# Editing a minibinder against a Halorubrum PadR-like regulator

The target is a transcriptional regulator of the PadR-like family from Halorubrum.

Target sequence: MSSPTESNAISLADLSATHRDLLWVLSQTGPSETGPLHHVLTNYYTDGIDQTRVSDTIEELIERNLVTKHTHDTTEYRLTESARRALSARQAWQAGTRTAEGGHK

Starting binder sequence: QSLKEQLADVFKRLINKFGKYAKKLYEIIKKKKLTDQQKKNIIRFLEEIESLPISPEVFKAAFERWLKEGGNSIISFPLNVLDAKEAYEKALQ

Predicted structure:
Amino acid sequence: MSSPTESNAISLADLSATHRDLLWVLSQTGPSETGPLHHVLTNYYTDGIDQTRVSDTIEELIERNLVTKHTHDTTEYRLTESARRALSARQAWQAGTRTAEGGHK
Amino acid sequence: QSLKEQLADVFKRLINKFGKYAKKLYEIIKKKKLTDQQKKNIIRFLEEIESLPISPEVFKAAFERWLKEGGNSIISFPLNVLDAKEAYEKALQ
């Protein structure tokens, strides 16, 4: 008897704005260290964001099984499969915000 | 056309579509000291919201959540719009 795995869907609506923003940034950058993540988020936060707030948010996402910590040469943070599935419902919006490579005009 | 003018223009269209909550958002954003890159980012995100087939009630819910969360992140407002749309659809089941 196969179980319906769709019942395990993660709801992003229960997360804070910073948690959801960080997941989106990670989906765009790929595996990243805290420093680069903080740099990207600062461009989207009108009043800025502390690097400590970013680090704390990463730890909370790890506790929720949405981010994993990988240590090879340096410490990198990556999305889990659960996080990627939850984000896919927003893929069109995410793609629009990510195409900052448009150097047109 | 300057970025300030482009931002005002996109907000005029949002106010026409979504009413007083878009005006409230404009009044908040207008008071912030924004870099040129932040203005460009906001314009892009607001144009994406303008294009969505959503009701003023969804816009209101996203705006209220954004305020409750501090009103600092320009990418979280459009994400809140998507979350509010999903919540409204779920509540209709």
């Amino acid at each position: 008897m196969s179980s319906p795995t769709e019942s395990n869907a993660i709801s992003l609506a229960d997360l804070s704005a910073t948690h959801r923003d960080l997941l989106w940034v990670l989906s765009q950058t790929g595996p990243s260290e805290t420093g680069p993540l903080h740099h990207v988020l600062t461009n989207y936060y009108t009043d800025g964001i502390d690097q400590t707030r970013v680090s704390d948010t990463i730890e909370e996402l790890i506790e929720r099984n949405l981010v994993t910590k990988h240590t090879h040469d340096t410490t990198e943070y990556r999305l889990t499969e659960s996080a990627r599935r939850a984000l896919s419902a927003r893929q069109a919006w995410q793609a629009g915000t990510r195409t900052a490579e448009g150097g047109h005009k | 056309q300057s970025l300030k003018e482009q931002l005002a223009d996109v907000f005029k269209r949002l106010i026409n579509k979504f009413g007083k909550y878009a005006k409230k958002l404009y009044e908040i954003i207008k008071k912030k000291k924004l870099t040129d890159q932040q203005k460009k980012n906001i314009i892009r995100f607001l144009e994406e919201i303008e294009s969505l087939p959503i009701s003023p009630e969804v816009f209101k819910a996203a705006f209220e959540r954004w305020l409750k969360e501090g009103g600092n992140s320009i990418i979280s407002f459009p994400l809140n719009v998507l979350d509010a749309k999903e919540a409204y659809e779920k509540a209709l089941q």

All structures and binding effects described here are computed, and it would take experiments to confirm them.

## Glu48 to Asn

How should the Glu48 to Asn mutant rank in binding against the parent sequence, meaning the best design so far?

Prediction: Level with it. In the binder's third helix, Glu48 rests against the target's Trp93. The shorter, neutral Asn gives up that contact and forms a hydrogen bond with the target's Arg98. The two interactions may be of similar worth, or both may matter little. Glu48 stays.

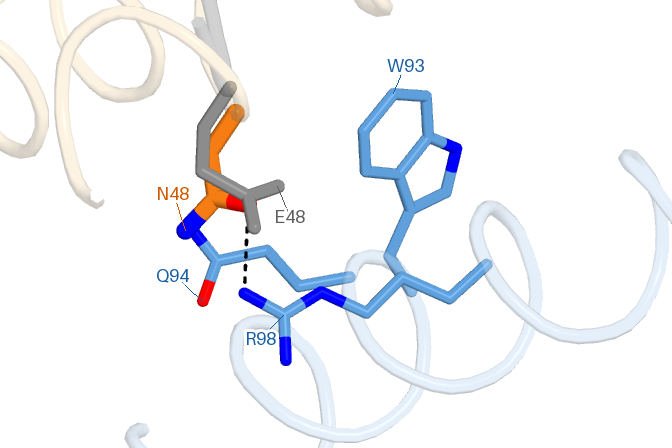
Glu48 to Asn, with the old side chain in gray, the new one in orange, and target residues Trp93, Gln94 and Arg98 in blue. In every panel, a dashed line is a polar contact in that particular model; a bond that most other predictions lack is treated as absent in the text.

## Glu69 to Asp

What does Glu69 to Asp do to affinity for the target?

Prediction: It leaves affinity about the same. Glu69, in the binder's fourth helix, touches the target's Ala17 and forms a salt bridge with its Arg20. Asp keeps the negative charge and both contacts, although the binder's Ser76 loses touch with Ala17. Either acid seems able to reach the arginine, and the edit is not kept.

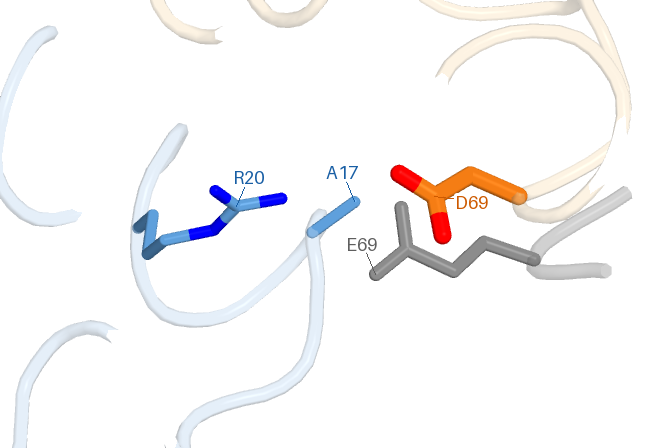
Glu69 to Asp, shown with the target's Ala17 and Arg20.

## Asn72 to Lys

Is the Asn72 to Lys mutant a worse binder than the parent sequence?

Prediction: No, it binds about as well. Asn72 sits in a binder loop and meets the target loop from Tyr45 to Gly48 through packing and hydrogen bonds. Lys retains only the bonds from its backbone to the target's Thr46. Meanwhile, the binder's Ser76 trades contact with the target's Ala17 for a hydrogen bond to Asp21, which may offset the loss. Asn72 stays.

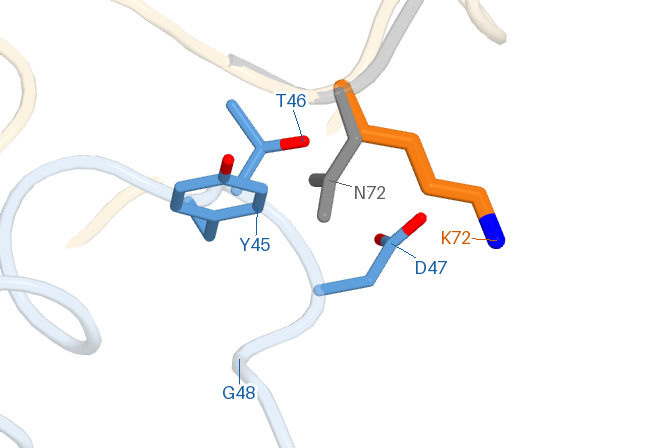
Asn72 to Lys, beside the target's Tyr45, Thr46, Asp47 and Gly48.

## Leu79 to Arg

Where does the Leu79 to Arg mutant rank against the parent sequence in binding?

Prediction: Roughly level. Leu79, in the binder's fifth helix, lies against the target's Arg20 and Arg90. The new Arg leaves both and only grazes the target's Trp24. A long, flexible side chain can turn away from like charges, which may be why it is tolerated, and the lost packing appears dispensable. The parent sequence is unchanged.

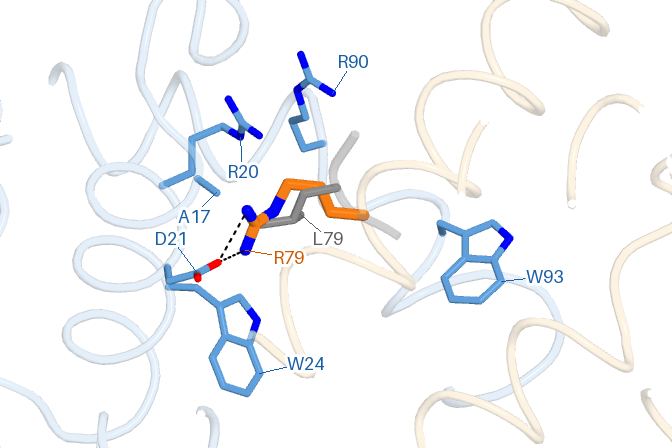
Leu79 to Arg, among target residues including Arg20, Trp24 and Arg90.

## Gln38 to Trp

How does Gln38 to Trp affect affinity?

Prediction: It makes little difference. Gln38, in the binder's third helix, only brushes the target's Thr42 and Asn43, whereas Trp settles against its Tyr44. Elsewhere, the binder loses the Lys32 salt bridge and Asn72 packing with the target's Asp47, along with the Ser76 contact to the target's Ala17. The aromatic gain and these losses may cancel. Gln38 stays.

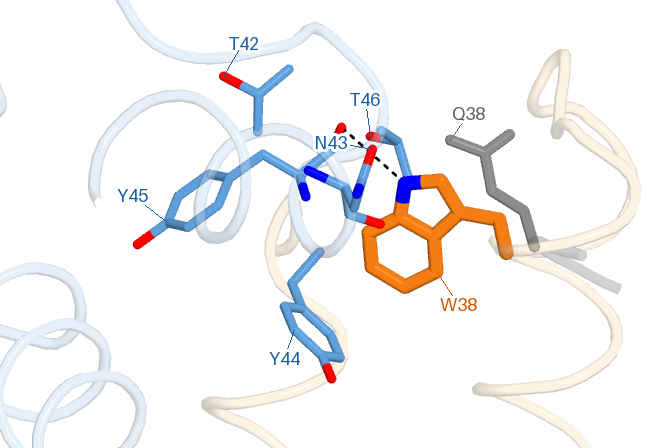
Gln38 to Trp, with the target's stretch from Thr42 to Thr46.

## Asn80 to Tyr

Does Asn80 to Tyr make a worse binder than the parent sequence?

Prediction: Yes, far worse. Asn80, in the binder's fifth helix, forms a hydrogen bond with the target's Arg20. With Tyr, the binder cannot be placed reliably on the target, so there are no new contacts to read. Plausibly, the bulky ring does not fit where a small amide meets the arginine. The edit is dropped.

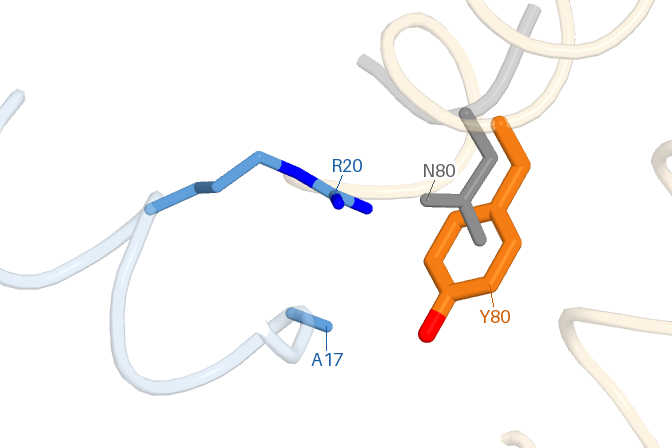
Asn80 to Tyr, shown with the target's Ala17 and Arg20.

## Ser76 to Ala

How should the Ser76 to Ala mutant rank against the parent sequence in binding?

Prediction: Above it. Ser76, in the binder's fifth helix, sits against the target's Ala17. Ala makes only light contact with the target's Ala17 and Asp21, and the binder's Asn72 stops packing against the target's Asp47. These contacts do not explain the gain, though Ala's greater preference for helices could contribute. Ala76 joins the parent sequence.

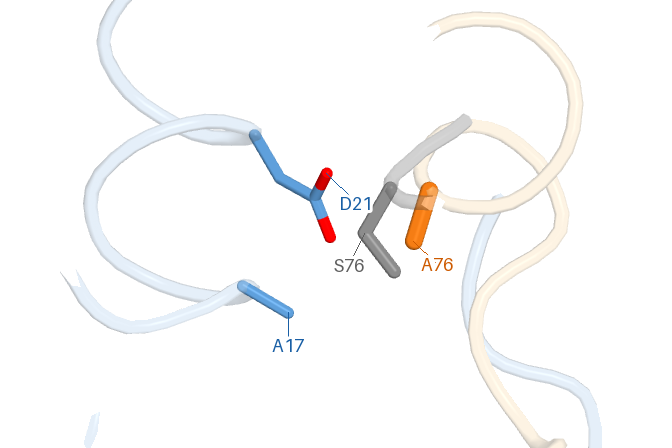
Ser76 to Ala, beside the target's Ala17 and Asp21.

## Ile74 to Glu

What does Ile74 to Glu do to affinity for the target?

Prediction: It lowers affinity sharply. At the start of the binder's fifth helix, Ile74 nestles against the target's Tyr44 and Thr46 and shares a backbone hydrogen bond with that tyrosine. The Glu mutant yields no dependable bound structure. Replacing a branched hydrocarbon with a charge probably spoils the packing and forces a carboxylate to shed water. Ile74 stays.

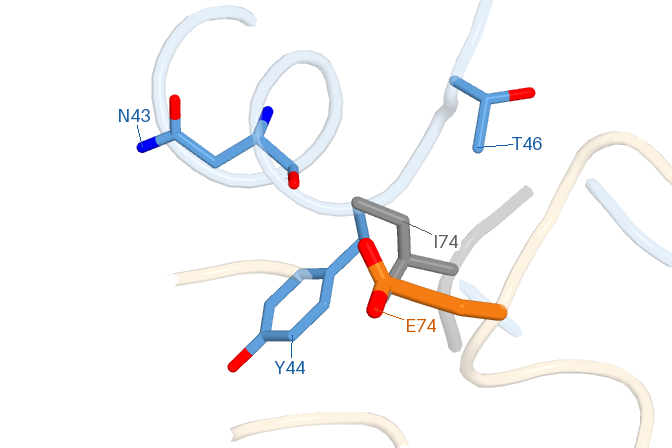
Ile74 to Glu, with the target's Asn43, Tyr44 and Thr46.

## Leu82 to Phe

Is the binder worse after Leu82 to Phe than the parent sequence is?

Prediction: Yes, it binds worse. Leu82, in the binder's fifth helix, contacts the target's Trp93 and Gln94, while Phe contacts its Ala89, Arg90 and Trp93. The binder's Asn72 regains the target's Asp47, but the binder's Ile74 loses the target's Thr46. The larger ring may disturb how the helix sits against the target. The edit is not carried forward.

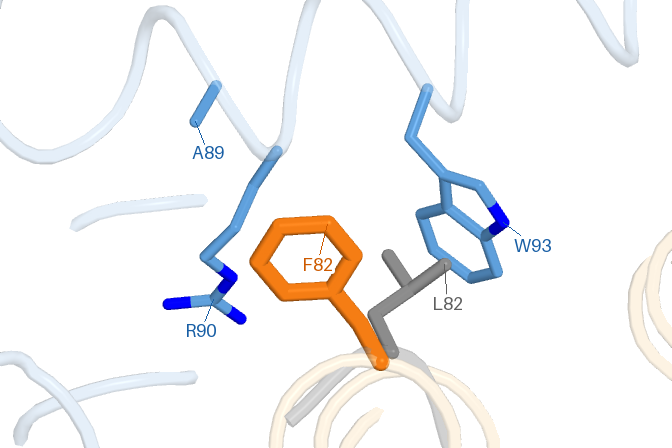
Leu82 to Phe, with the old binder laid onto the new pose beside the target's Ala89, Arg90 and Trp93.

## Asn72 to Gln

Where does the Asn72 to Gln mutant rank against the parent sequence in binding?

Prediction: Below it. In this parent sequence, the binder's loop residue Asn72 uses its backbone to hydrogen-bond with both the backbone and the side chain of the target's Thr46. Gln keeps the backbone pairing, loses the other bond, and adds packing and a hydrogen bond with the target's Asp47. Its extra length may compromise the fit between the loops. Asn72 stays.

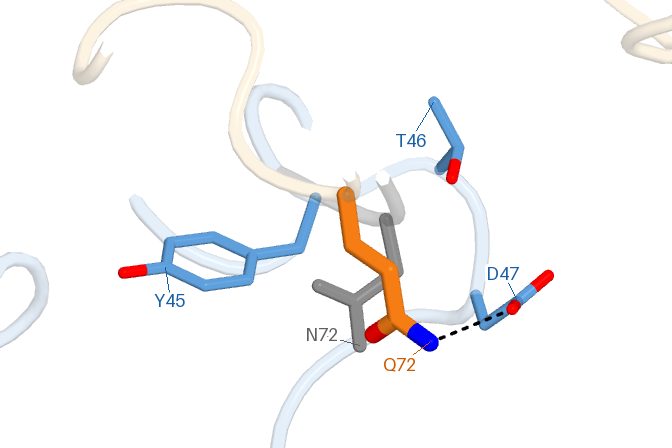
Asn72 to Gln, shown with the target's Tyr45, Thr46 and Asp47.

## Pro78 to Tyr

How does Pro78 to Tyr affect affinity?

Prediction: It raises affinity greatly. Pro78, in the binder's fifth helix, has no consistent contact with the target, and Tyr only grazes the target's Gly96. However, the binder shifts position. Its Gln37 now rests against the target's Asn43, its Asn41 bonds to that residue's backbone, and its Lys32 lies against the target's Asp47. The binder also gives up the Lys32 hydrogen bond and Ile74 packing with the target's Thr46, and the Arg65 bond to the target's Ala13 backbone.

The ring's own contact seems too slight to explain so large a gain. Proline lacks the backbone hydrogen that helices use, so replacing it may let the helix relax and the binder seat better. Tyr78 joins Ala76 in the parent sequence.

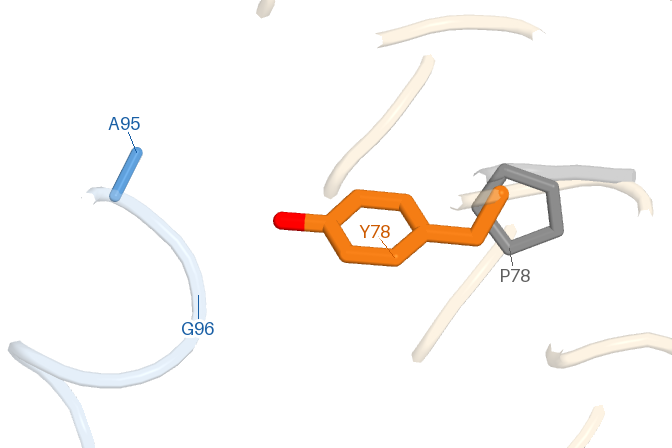
Pro78 to Tyr, beside the target's Ala95 and Gly96.

## Asn72 to Lys, with Ala76 and Tyr78 present

Does Asn72 to Lys make a worse binder than the current parent sequence?

Prediction: Yes, it binds worse. The binder's Asn72 here packs against the target's Tyr45 and Asp47 and hydrogen-bonds along its loop from Thr46 to Gly48. Lys again keeps only its backbone bonds to the target's Thr46. Unlike in the earlier Lys mutant, no new bond appears elsewhere, and the binder's Ala76 has no hydroxyl to offer the target's Asp21. That may be why the same edit now has a cost. Asn72 stays.

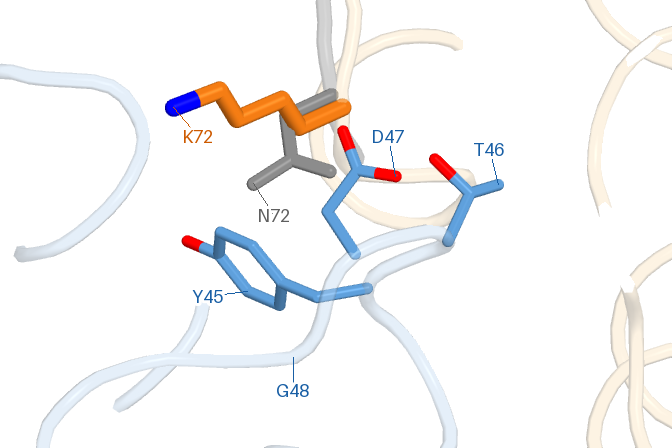
Asn72 to Lys, with the target's loop from Tyr45 to Gly48.

## Ile75 to Leu

How should the Ile75 to Leu mutant rank against the parent sequence in binding?

Prediction: Above it. At this position in the binder's fifth helix, both side chains press against the target's Asp21, Trp24 and Tyr44. Elsewhere, the binder's Asn72 loses packing with the target's Asp47 and a bond to its Gly48, and the binder's Glu86 leaves the target's Ala92. The contacts alone do not account for the gain. Leu branches farther from the backbone and may better suit the helix or the aromatic surface. Leu75 is carried forward.

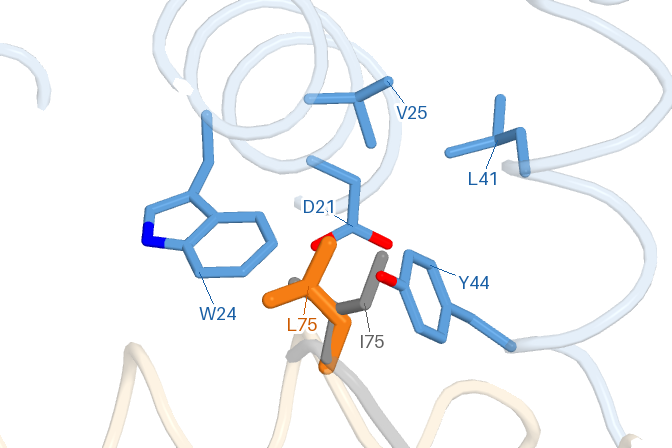
Ile75 to Leu, among the target's Asp21, Trp24, Val25, Leu41 and Tyr44.

## Gln37 to Glu

What does Gln37 to Glu do to affinity for the target?

Prediction: It leaves affinity essentially unchanged. Gln37, in the binder's third helix, rests against the target's Asn43. Glu keeps that contact and adds a hydrogen bond, while the binder's Leu82 picks up the target's Arg90. A new hydrogen bond often just replaces one with water, which may be the case here. Gln37 stays.

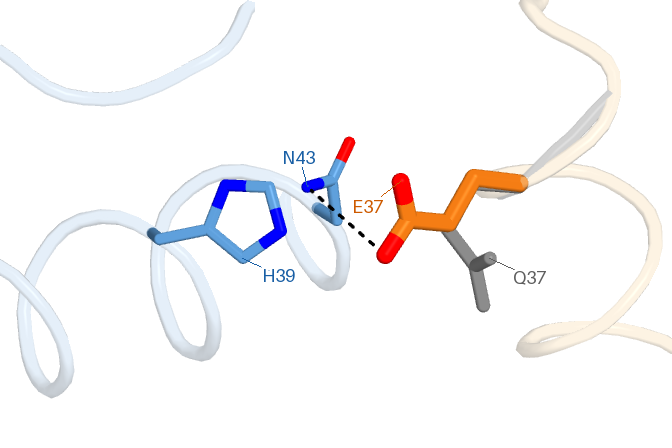
Gln37 to Glu, with the old binder laid onto the new pose beside the target's His39 and Asn43.

## Phe45 to Val

Is the Phe45 to Val mutant a worse binder than the parent sequence?

Prediction: No, it binds about the same. Phe45, in the binder's third helix, lies against the target's Trp24 and Tyr44. The smaller Val only just reaches that tyrosine, while the binder's Tyr78 gains a hydrogen bond to the backbone of the target's Gly96. Either this compensates or the Phe ring contributes little. The edit is not kept.

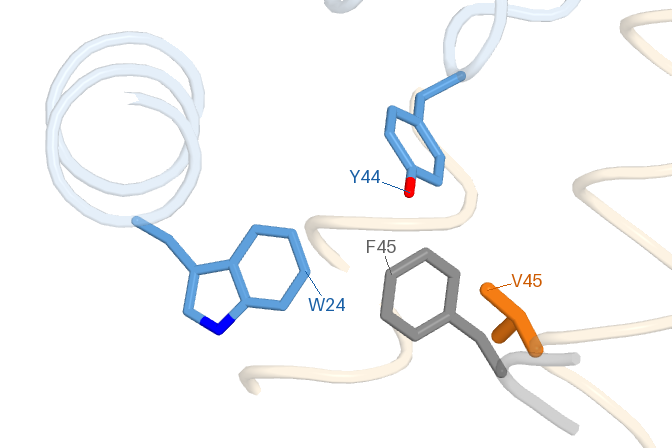
Phe45 to Val, shown with the target's Trp24 and Tyr44.

## Phe45 to Lys

Where does the Phe45 to Lys mutant rank against the parent sequence in binding?

Prediction: Level with it. Like the binder's Phe45, Lys contacts the target's Trp24 and Tyr44, probably laying its hydrocarbon stem along the rings while its charged tip remains in water. Together with the Val mutant, this suggests that the position does not need an aromatic side chain. Phe45 stays.

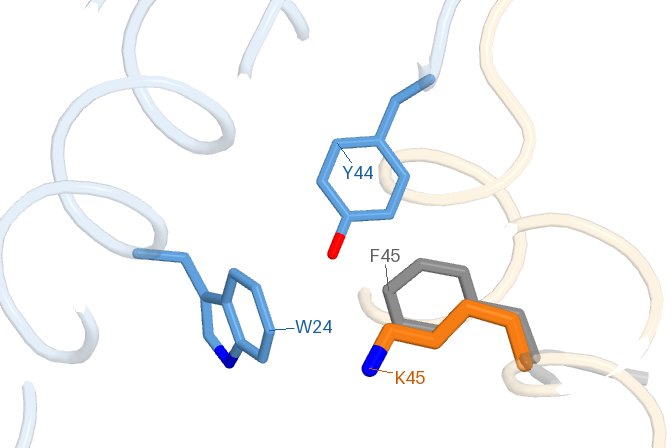
Phe45 to Lys, beside the target's Trp24 and Tyr44.

## Ala76 to Ser

How does Ala76 to Ser affect affinity?

Prediction: It changes little. In the binder's fifth helix, the backbone of Ala76 now hydrogen-bonds to the target's Asp21. Ser keeps that bond and adds another through its hydroxyl. Ala's earlier advantage thus seems to depend on context, and with Leu75 and Tyr78 present, the extra bond may balance Ser's weaker preference for helices. Ala76 stays.

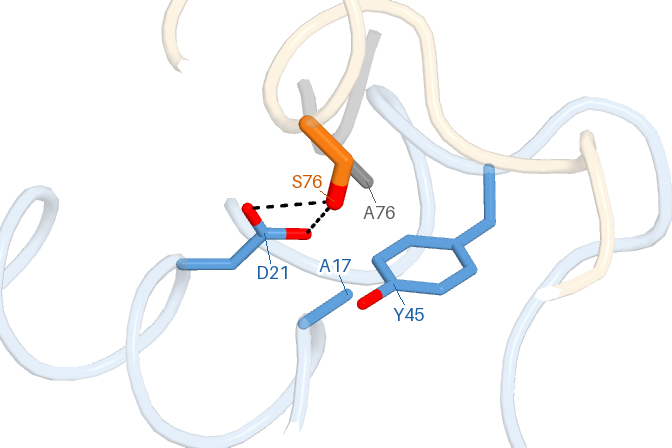
Ala76 to Ser, with the target's Ala17, Asp21 and Tyr45.

## Leu75 to Arg

Is the binder worse after Leu75 to Arg than the parent sequence is?

Prediction: Yes, it binds far worse. The binder's Leu75 fits against the target's Asp21, Trp24 and Tyr44, and with Arg no trustworthy bound arrangement emerges. Although the aspartate might look like a salt bridge partner, the site accepts Ile and Leu and is probably too confined and nonpolar for a long, charged side chain. The edit is dropped.

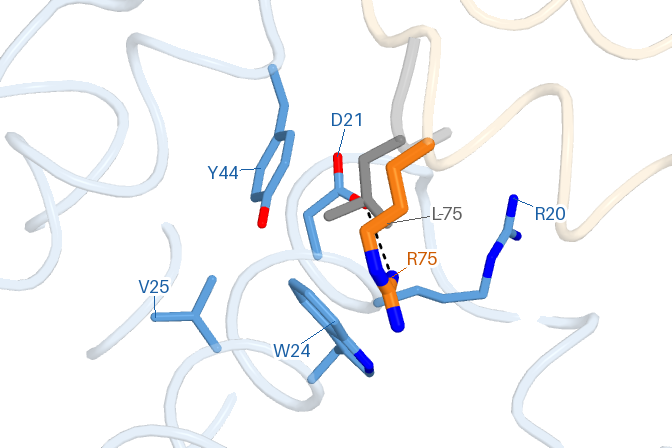
Leu75 to Arg, among the target's Arg20, Asp21, Trp24, Val25 and Tyr44.

## Ser73 to Tyr

How should the Ser73 to Tyr mutant rank against the parent sequence in binding?

Prediction: Far below it. Ser73, in the loop before the binder's fifth helix, hydrogen-bonds to the target's Asp21 and touches its Tyr45. Tyr contacts the target's Ala17 and Tyr45 but forfeits the hydrogen bond, and the binder's Asn72 loses its own contact with Tyr45. The ring likely crowds a spot suited to a small hydroxyl side chain. Ser73 stays.

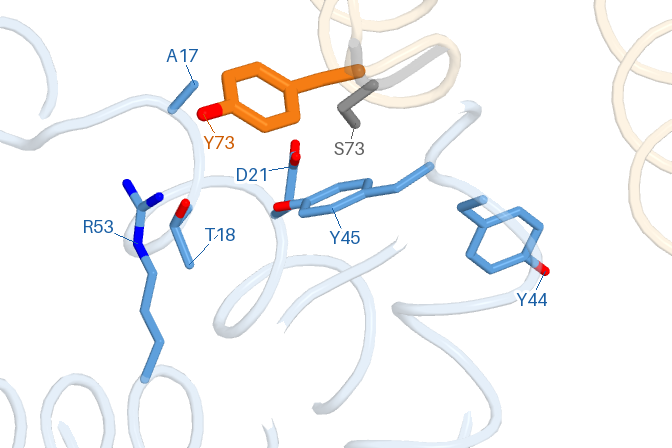
Ser73 to Tyr, with target residues including Ala17, Asp21 and Tyr45.

## The resulting design and what the target favors

The best design carries Ile75 to Leu, Ser76 to Ala and Pro78 to Tyr. It is predicted to bind far better than the starting binder, and its interface is modelled with confidence.

Final binder sequence: QSLKEQLADVFKRLINKFGKYAKKLYEIIKKKKLTDQQKKNIIRFLEEIESLPISPEVFKAAFERWLKEGGNSILAFYLNVLDAKEAYEKALQ

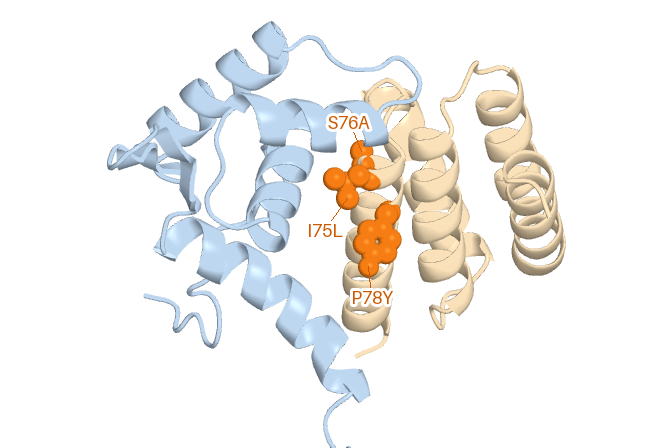
The whole final complex, with the target in pale blue, the binder in pale orange, and the side chains that differ from the start as orange spheres.

The predictions favor an interface built on the binder's loop at positions 72 and 73 and the helix that follows. They prefer Asn72 against the target's loop around Thr46, a small hydrogen-bonding Ser73 facing the target's Asp21, and a compact Asn80 facing the target's Arg20. Binder positions 74 and 75 call for nonpolar side chains, with Ile74 on the target's Tyr44 and Leu75 against both that ring and the target's Trp24. At binder position 78, Tyr is strongly favored over Pro, probably for indirect reasons, while either Ala or Ser serves at 76 in the final setting.

Binder positions 37, 38, 45, 48, 69 and 79 tolerate the edits tried, and added contacts there bring no predicted gain. The predictions argue against charged side chains at 74 and 75, bulky rings at 73, 80 and, less severely, 82, and longer side chains at 72.